# Side-chain requirements for a minibinder against a Microbacteriaceae N-acetyltransferase domain

The site posed a problem of mixed chemistry. Its strands, loops and helices placed leucine, valine and proline among polar and charged residues, so a binder had to cover nonpolar surface while leaving the neighboring polar groups with partners or access to water. The target was an N-acetyltransferase domain-containing protein from Microbacteriaceae, and the binder was a 64-residue miniprotein. All structures and binding effects were computed, and none was tested experimentally.

Target sequence: MTDQTGDSGQTGDSGPEPTGNTVDVRDNPGEQRFEAWFGGELAGIAFYQLQAGQLTFTHTEVQPGFEGHGIGGALANGALTAARASGAPVVPLCPFIADYIRKHPAFLDLVPGPVQKRLEL

Starting binder: QEFTDEELLKFMVNVFKNEFERLSKRFGFSEKIRKKFVKEFRENFKRLGFDEEEMEKAFLKIFA

Co-folded model of the target and the binder:
Amino acid sequence: MTDQTGDSGQTGDSGPEPTGNTVDVRDNPGEQRFEAWFGGELAGIAFYQLQAGQLTFTHTEVQPGFEGHGIGGALANGALTAARASGAPVVPLCPFIADYIRKHPAFLDLVPGPVQKRLEL
Amino acid sequence: QEFTDEELLKFMVNVFKNEFERLSKRFGFSEKIRKKFVKEFRENFKRLGFDEEEMEKAFLKIFA
């Protein structure tokens, strides 16, 4: 039996140290933002509002010093994946999220048609 | 949910009213916060293709 199933990791490699330096995307509904964590530090934030069942992304920041680690892309992917799971339409006022959708059209169906037209998605 | 252009503009006004309230609650009412808000507002309206007249009307509604 191989140990490729990391979920059952009873030994030290599954510890809190982030080997491989992956990006962990979390929803923080109390602050109305998605958070990207890298190496135990808050590396990026995507602010949102949830109104009338629609999820509007207003602003995205990647902290200085975290460029080049895929923070923005992971943040966008995690946030949009969560929006799909919740069934909420997405209004991507944040230019980074809008551009991410443009490059990853599998998320396009989340965006209402008039918004798609205005943003030329 | 479909948006006409007028409905989208109204939706945007509401979004930015809420954003201003959020920033004000967390950081207080200061000129620094107002300047940050105005910058974000203008950038978003331009990207959605609203012209300057539409943007200024929305701005007045946000602060009315």
């Amino acid at each position: 039996m191989t140990d490729q199933t990391g979920d059952s990791g009873q030994t030290g490699d599954s510890g809190p140290e982030p080997t491989g330096n992956t990006v962990d995307v979390r929803d923080n509904p109390g602050e109305q933002r998605f958070e990207a964590w890298f190496g135990g530090e808050l590396a990026g934030i995507a602010f949102y509002q949830l109104q009338a069942g629609q999820l509007t992304f207003t602003h995205t920041e990647v902290q200085p010093g975290f460029e080049g680690h895929g923070i923005g892309g992971a943040l966008a992917n995690g946030a949009l994946t969560a929006a799909r799971a919740s069934g909420a339409p997405v209004v991507p006022l944040c230019p980074f999220i809008a551009d991410y959708i443009r490059k990853h059209p599998a998320f396009l169906d989340l965006v209402p048609g008039p918004v798609q037209k205005r943003l030329e998605l | 949910q479909e948006f006409t252009d007028e409905e989208l503009l109204k939706f945007m006004v509401n979004v930015f009213k809420n954003e201003f309230e959020r920033l004000s609650k967390r950081f207080g009412f200061s000129e620094k916060i107002r300047k940050k808000f105005v910058k974000e507002f203008r950038e978003n309206f331009k990207r959605l293709g609203f012209d300057e007249e539409e943007m200024e009307k929305a701005f007045l509604k946000i602060f009315a």

In the starting model, binder helix 1 lay against the target's strands, and binder M12, F16 and N44 converged on target L93. Binder D5, L8, L48 and F50 surrounded target R118. Each mutant was built on the running best, initially this design, and compared with it. All mutations were in the binder.

## The N-terminus and the helical contacts

Predicted binding to the target under Q1→D was preserved. The terminal glutamine had only grazed target P112, and aspartate made no lasting contact, so little appeared to be at stake here. The mutation was not retained.

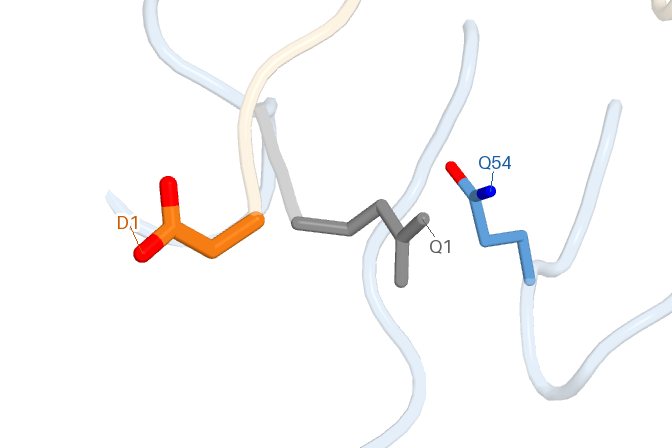
Q1→D near target Q54, with the old side chain in gray, the new one in orange and the target in blue. Dashes in these pictures mark polar contacts in a single prediction; the text goes by what most predictions agree on, which may be fewer bonds.

The model suggested that Q1→S + F11→I + R47→Q hindered recognition of the target. Binder F11 in helix 1 had rested on target V91, while binder R47 in helix 2 had lain against target P95 and hydrogen-bonded to the backbone of target L93. The mutant could not be placed reliably. Shorter side chains may have fallen short of these partners, but no single mutation could be blamed.

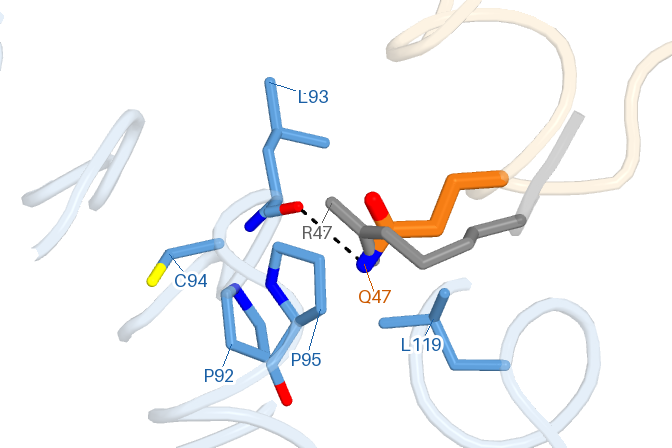
R47→Q beside target P92, L93, C94, P95 and L119.

In terms of predicted binding, V15→P made the binder inferior to the running best. The valine, in helix 1, had contacted target T56 and formed a backbone hydrogen bond to target Q49. No dependable binding geometry emerged with proline, which lacks an amide hydrogen and probably distorted the helix where it met the strands.

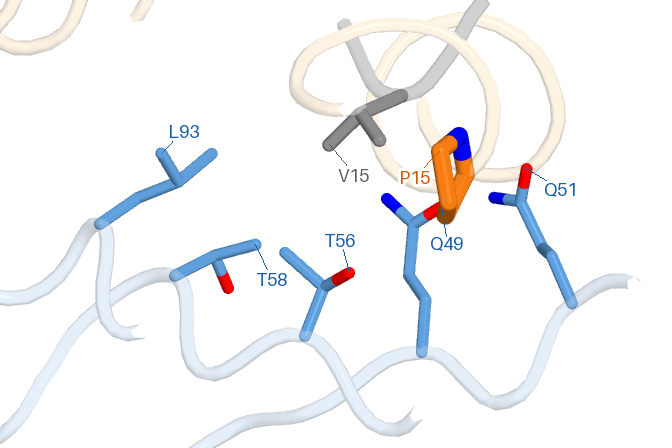
V15→P, overlaid on the earlier design's pose, with target Q49, Q51, T56, T58 and L93.

With Q1→A + R22→V + R26→Q present, the binder's hold on the target was expected to loosen. In helix 1, R26 had formed a salt bridge with target E31, and R22 had brushed target E31, Q32, F47 and T58. Removing positive charge near that glutamate was a plausible cause, although the mutant's placement was uncertain and the mutations were not separated. The starting design remained the running best.

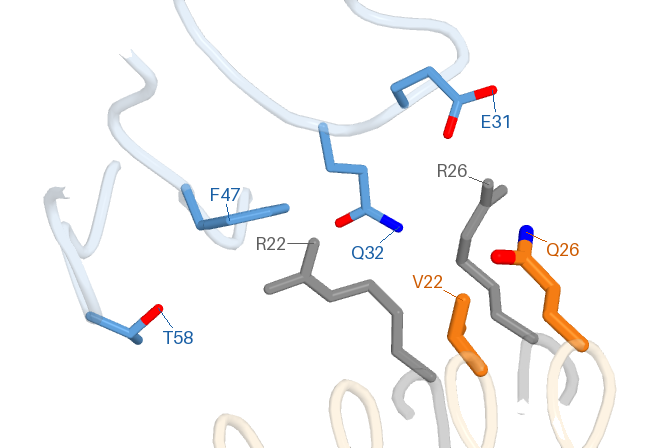
R22→V + R26→Q with target E31, Q32, F47 and T58.

## Around the target's C-terminal helix

Computed binding under G49→R was improved. The glycine, in the loop after helix 2, had made only glancing contact with target R118. Arginine hydrogen-bonded to that residue's backbone and lay against target E120, forming a salt bridge. Its length and charge apparently let it engage a carboxylate that glycine could not, and this mutant became the running best.

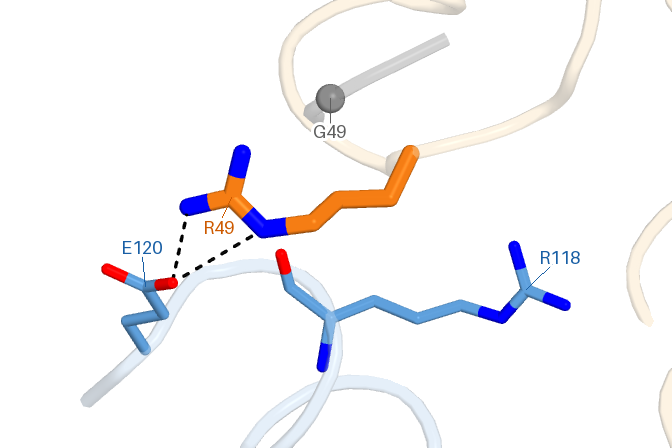
G49→R with target R118 and E120.

Modeling indicated that F3→V hindered recognition. In the binder's N-terminal loop, phenylalanine had spanned target Q54, P112, P114 and V115, whereas valine scarcely reached P114. New contacts from binder N18 to target Q49 and from binder R22 to target F47 seemingly did not offset the loss of the broad ring, and F3 was kept.

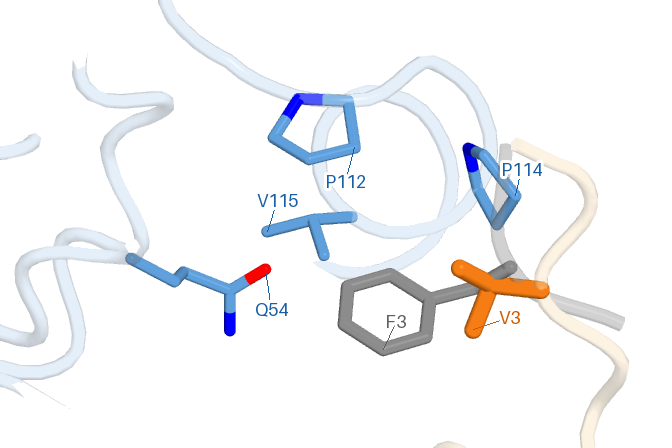
F3→V with target Q54, P112, P114 and V115.

For binding the target, N44→H + R47→K + R49→H was predicted to make the binder far inferior to the running best. Binder N44 had lightly touched target L93, binder R47 had engaged target L93 and P95, and binder R49 had paired with target E120. The mutant had no reliable pose and was discarded. Histidine is short and mostly neutral, and lysine lacks arginine's flat hydrogen-bonding group, so several interactions may have failed together.

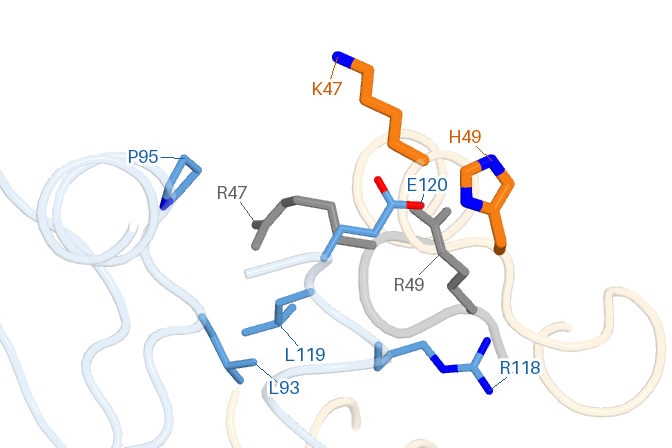
R47→K + R49→H with target L93, P95, R118, L119 and E120.

Provided L48→F was present, the binder's hold was predicted to tighten. At the end of helix 2, leucine had contacted target L93 and L119 and made a backbone hydrogen bond to target R118. Phenylalanine kept these interactions and also pressed against target V115 and R118, suggesting that it filled this largely nonpolar space better. Elsewhere, binder V15 reached target L93 and binder N18 hydrogen-bonded to target Q49. F48 was carried forward with R49.

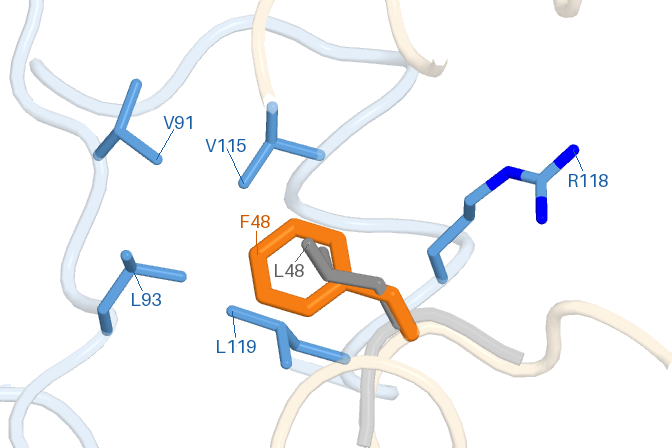
L48→F among target V91, L93, V115, R118 and L119.

## The strand-facing surface and its flanks

Modeled binding under F11→L + N44→I + F50→Y was improved. Each position kept its target partners: Q54 and V91 for binder L11, L93 for binder I44, and R118 for binder Y50. Binder R47 gained a salt bridge to target D99 but also approached the like-charged target R102. Binder L8 shifted from target R118 to V115, binder F3 left target P114, and binder N18 lost a hydrogen bond to target Q51. Isoleucine may have suited the nonpolar target L93 better than asparagine did, but the contributions could not be separated. All three mutations entered the running best.

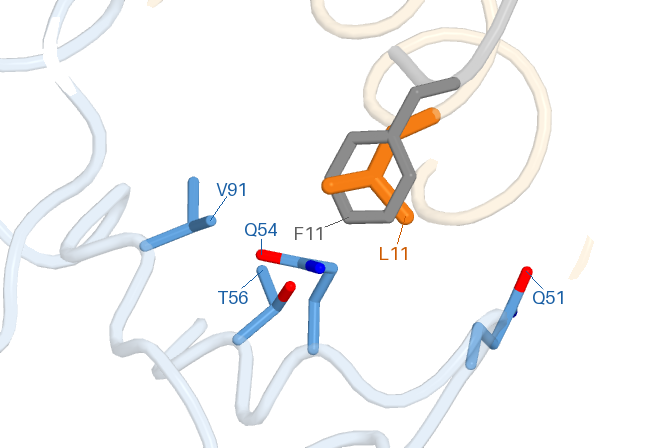
F11→L with target Q51, Q54, T56 and V91.

The model suggested that E40→R + E43→R did not appreciably affect recognition. Neither helix 2 glutamate had held a stable target contact. Binder R40 hydrogen-bonded to the backbone of target T58, while binder R43 found no partner. Binder L8 regained target R118 and binder L11 lost target V91, so gains and losses may have canceled. The pair was not adopted.

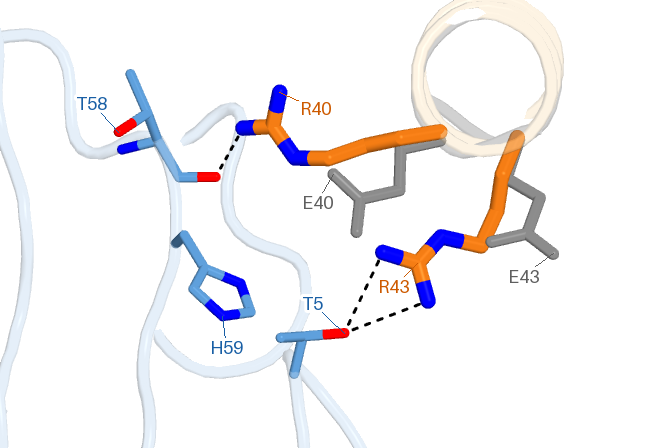
E40→R + E43→R with target T5, T58 and H59.

In computed binding, E6→D + K10→E left the binder inferior to the running best. Neither helix 1 position engaged the target steadily before or after, so their own contacts did not explain the result. Neighboring binder L11 lost its contact with target Q54, possibly through an indirect effect on the helix. Both mutations were dropped.

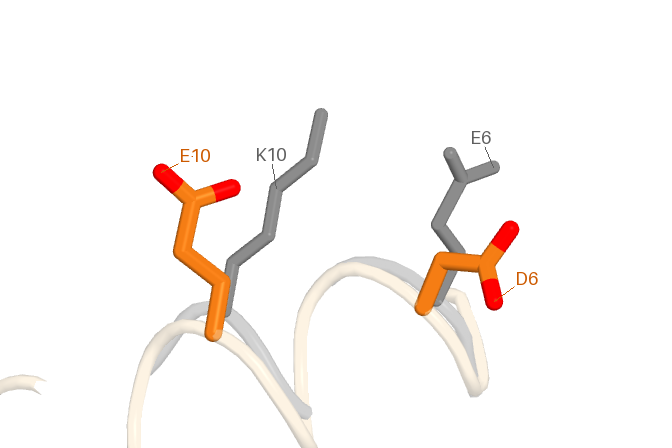
E6→D + K10→E, with no target residue near enough to be drawn.

## The binder's loop contacts

With R49→G in place, the hold on the target was expected to loosen. The reversion removed the packing and salt bridge with target E120, leaving only a faint contact with target R118. This mirrored the earlier gain and supported a role for the charge pair even after neighboring positions had changed. R49 stayed.

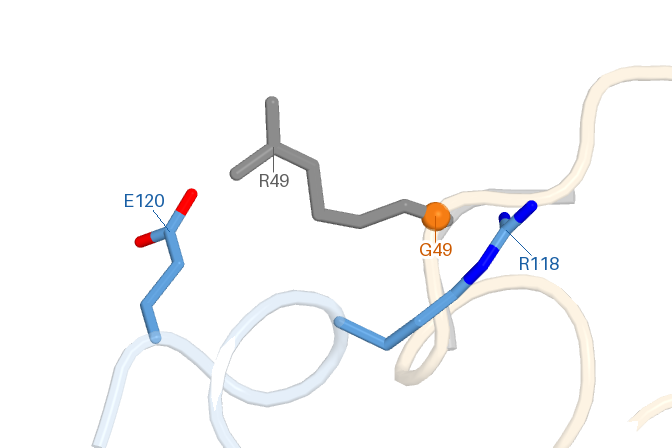
R49→G with target R118 and E120.

Predicted binding under F3→H was impaired. Phenylalanine had rested on target Q54 and P112, and histidine kept both while adding a hydrogen bond to Q54 and contact with target P114. Binder L11, however, lost target Q54. Together with the valine result, this suggested that the position favored both bulk and nonpolar character, and F3 was again retained.

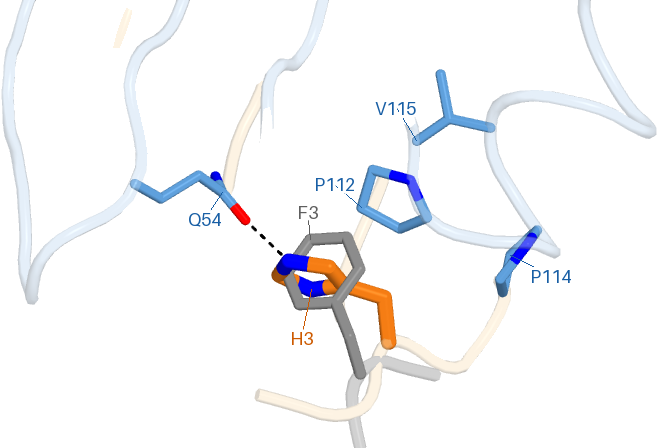
F3→H with target Q54, P112, P114 and V115.

## Positions along both binder helices

According to the model, L23→E + E40→R enhanced recognition of the target. Position 23 in binder helix 1 had no persistent target contact with either side chain. Binder R40 again made the hydrogen bond to the backbone of target T58 that glutamate had lacked, while binder V15 lost target L93. Because E40→R had brought no gain alongside E43→R, that bond alone did not account for the outcome, and the binder's overall charge may also have mattered. Both mutations were carried forward.

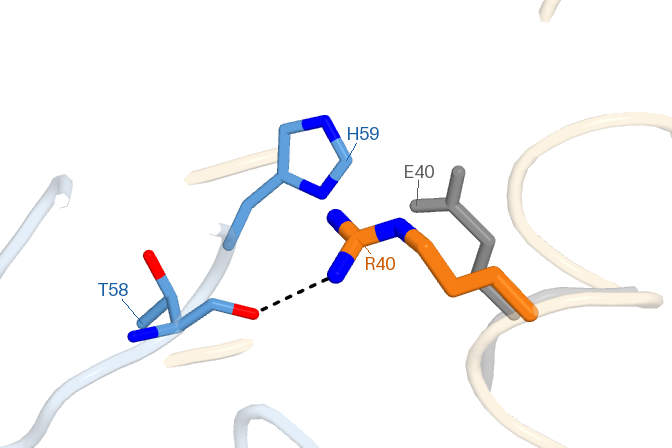
E40→R with target T58 and H59.

In terms of predicted binding, D5→F + R40→Y + F48→L made the binder far inferior to the running best. In helix 1, F5 replaced the salt bridge to target R118 with simple packing. Binder Y40 kept the bond to the backbone of target T58 and added contacts with target H59 and P95, but binder L48 no longer reached target L93 or V115. Binder L11 also lost target Q51 and Q54, although binder N14 gained a hydrogen bond to Q51. The earlier single mutation at position 48 implicated the loss of that ring, and the missing salt bridge may have added to the cost. The mutant was discarded.

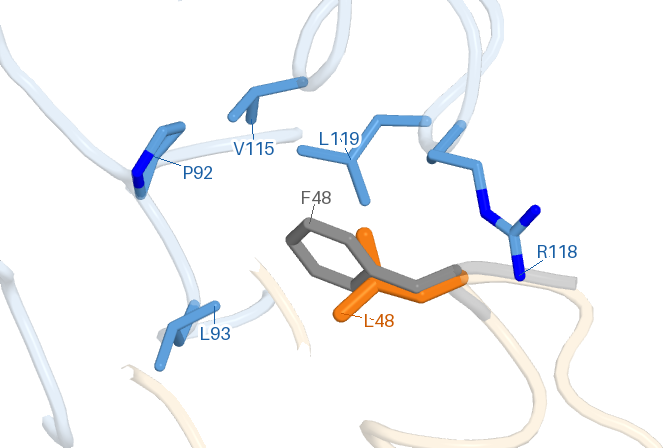
F48→L with target P92, L93, V115, R118 and L119.

Provided E21→Q was present, the binder's grip was expected to remain about the same. Neither side chain at this helix 1 position made a sustained target contact, consistent with its charge mattering little. The running best was unchanged.

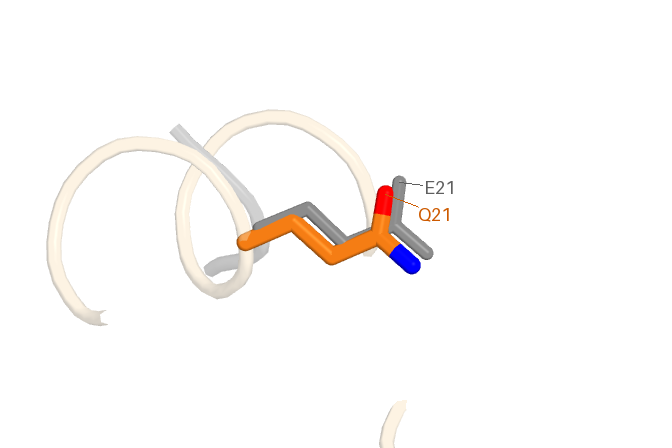
E21→Q, with no target residue close enough to appear.

## What the target favored

The best design carried F11→L + L23→E + E40→R + N44→I + L48→F + G49→R + F50→Y. It was predicted to bind far better than the starting design, and its interface was modeled with confidence.

Final binder: QEFTDEELLKLMVNVFKNEFERESKRFGFSEKIRKKFVKRFREIFKRFRYDEEEMEKAFLKIFA

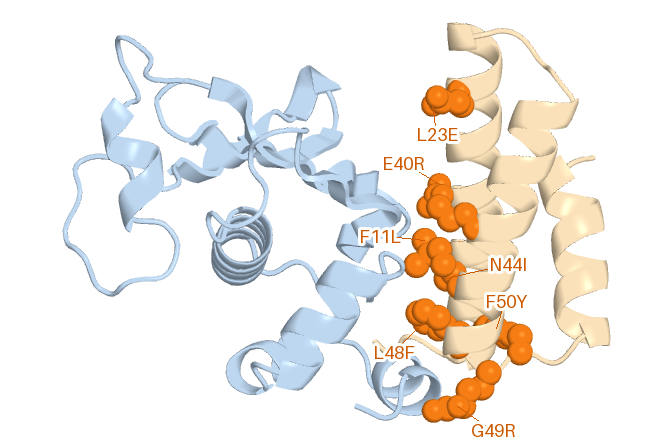
The whole final complex, with the target in pale blue, the binder in pale orange and side chains that differ from the start as orange spheres.

The predictions favored a nonpolar center, with binder M12, F16, I44 and F48 around target L93, and binder L11 and V15 against the target's strands. Single mutations gave the clearest preferences in the binder: phenylalanine at 48 to bridge target L93 and the C-terminal helix, arginine at 49 to pair with target E120, and a large nonpolar ring at 3 against target Q54 and P112. Polar links from binder D5, R40 and R47 to target R118, the T58 backbone and D99, respectively, completed the interface, although those positions were changed only in combinations.

The predictions disfavored proline at binder position 15, smaller or more polar residues at 3, and combinations that stripped away the binder's charged contacts. Added contacts were no guarantee of improvement, and changes outside the interface were not always harmless. The preferred binder kept the target's nonpolar patch covered and met the charges around it with complementary side chains.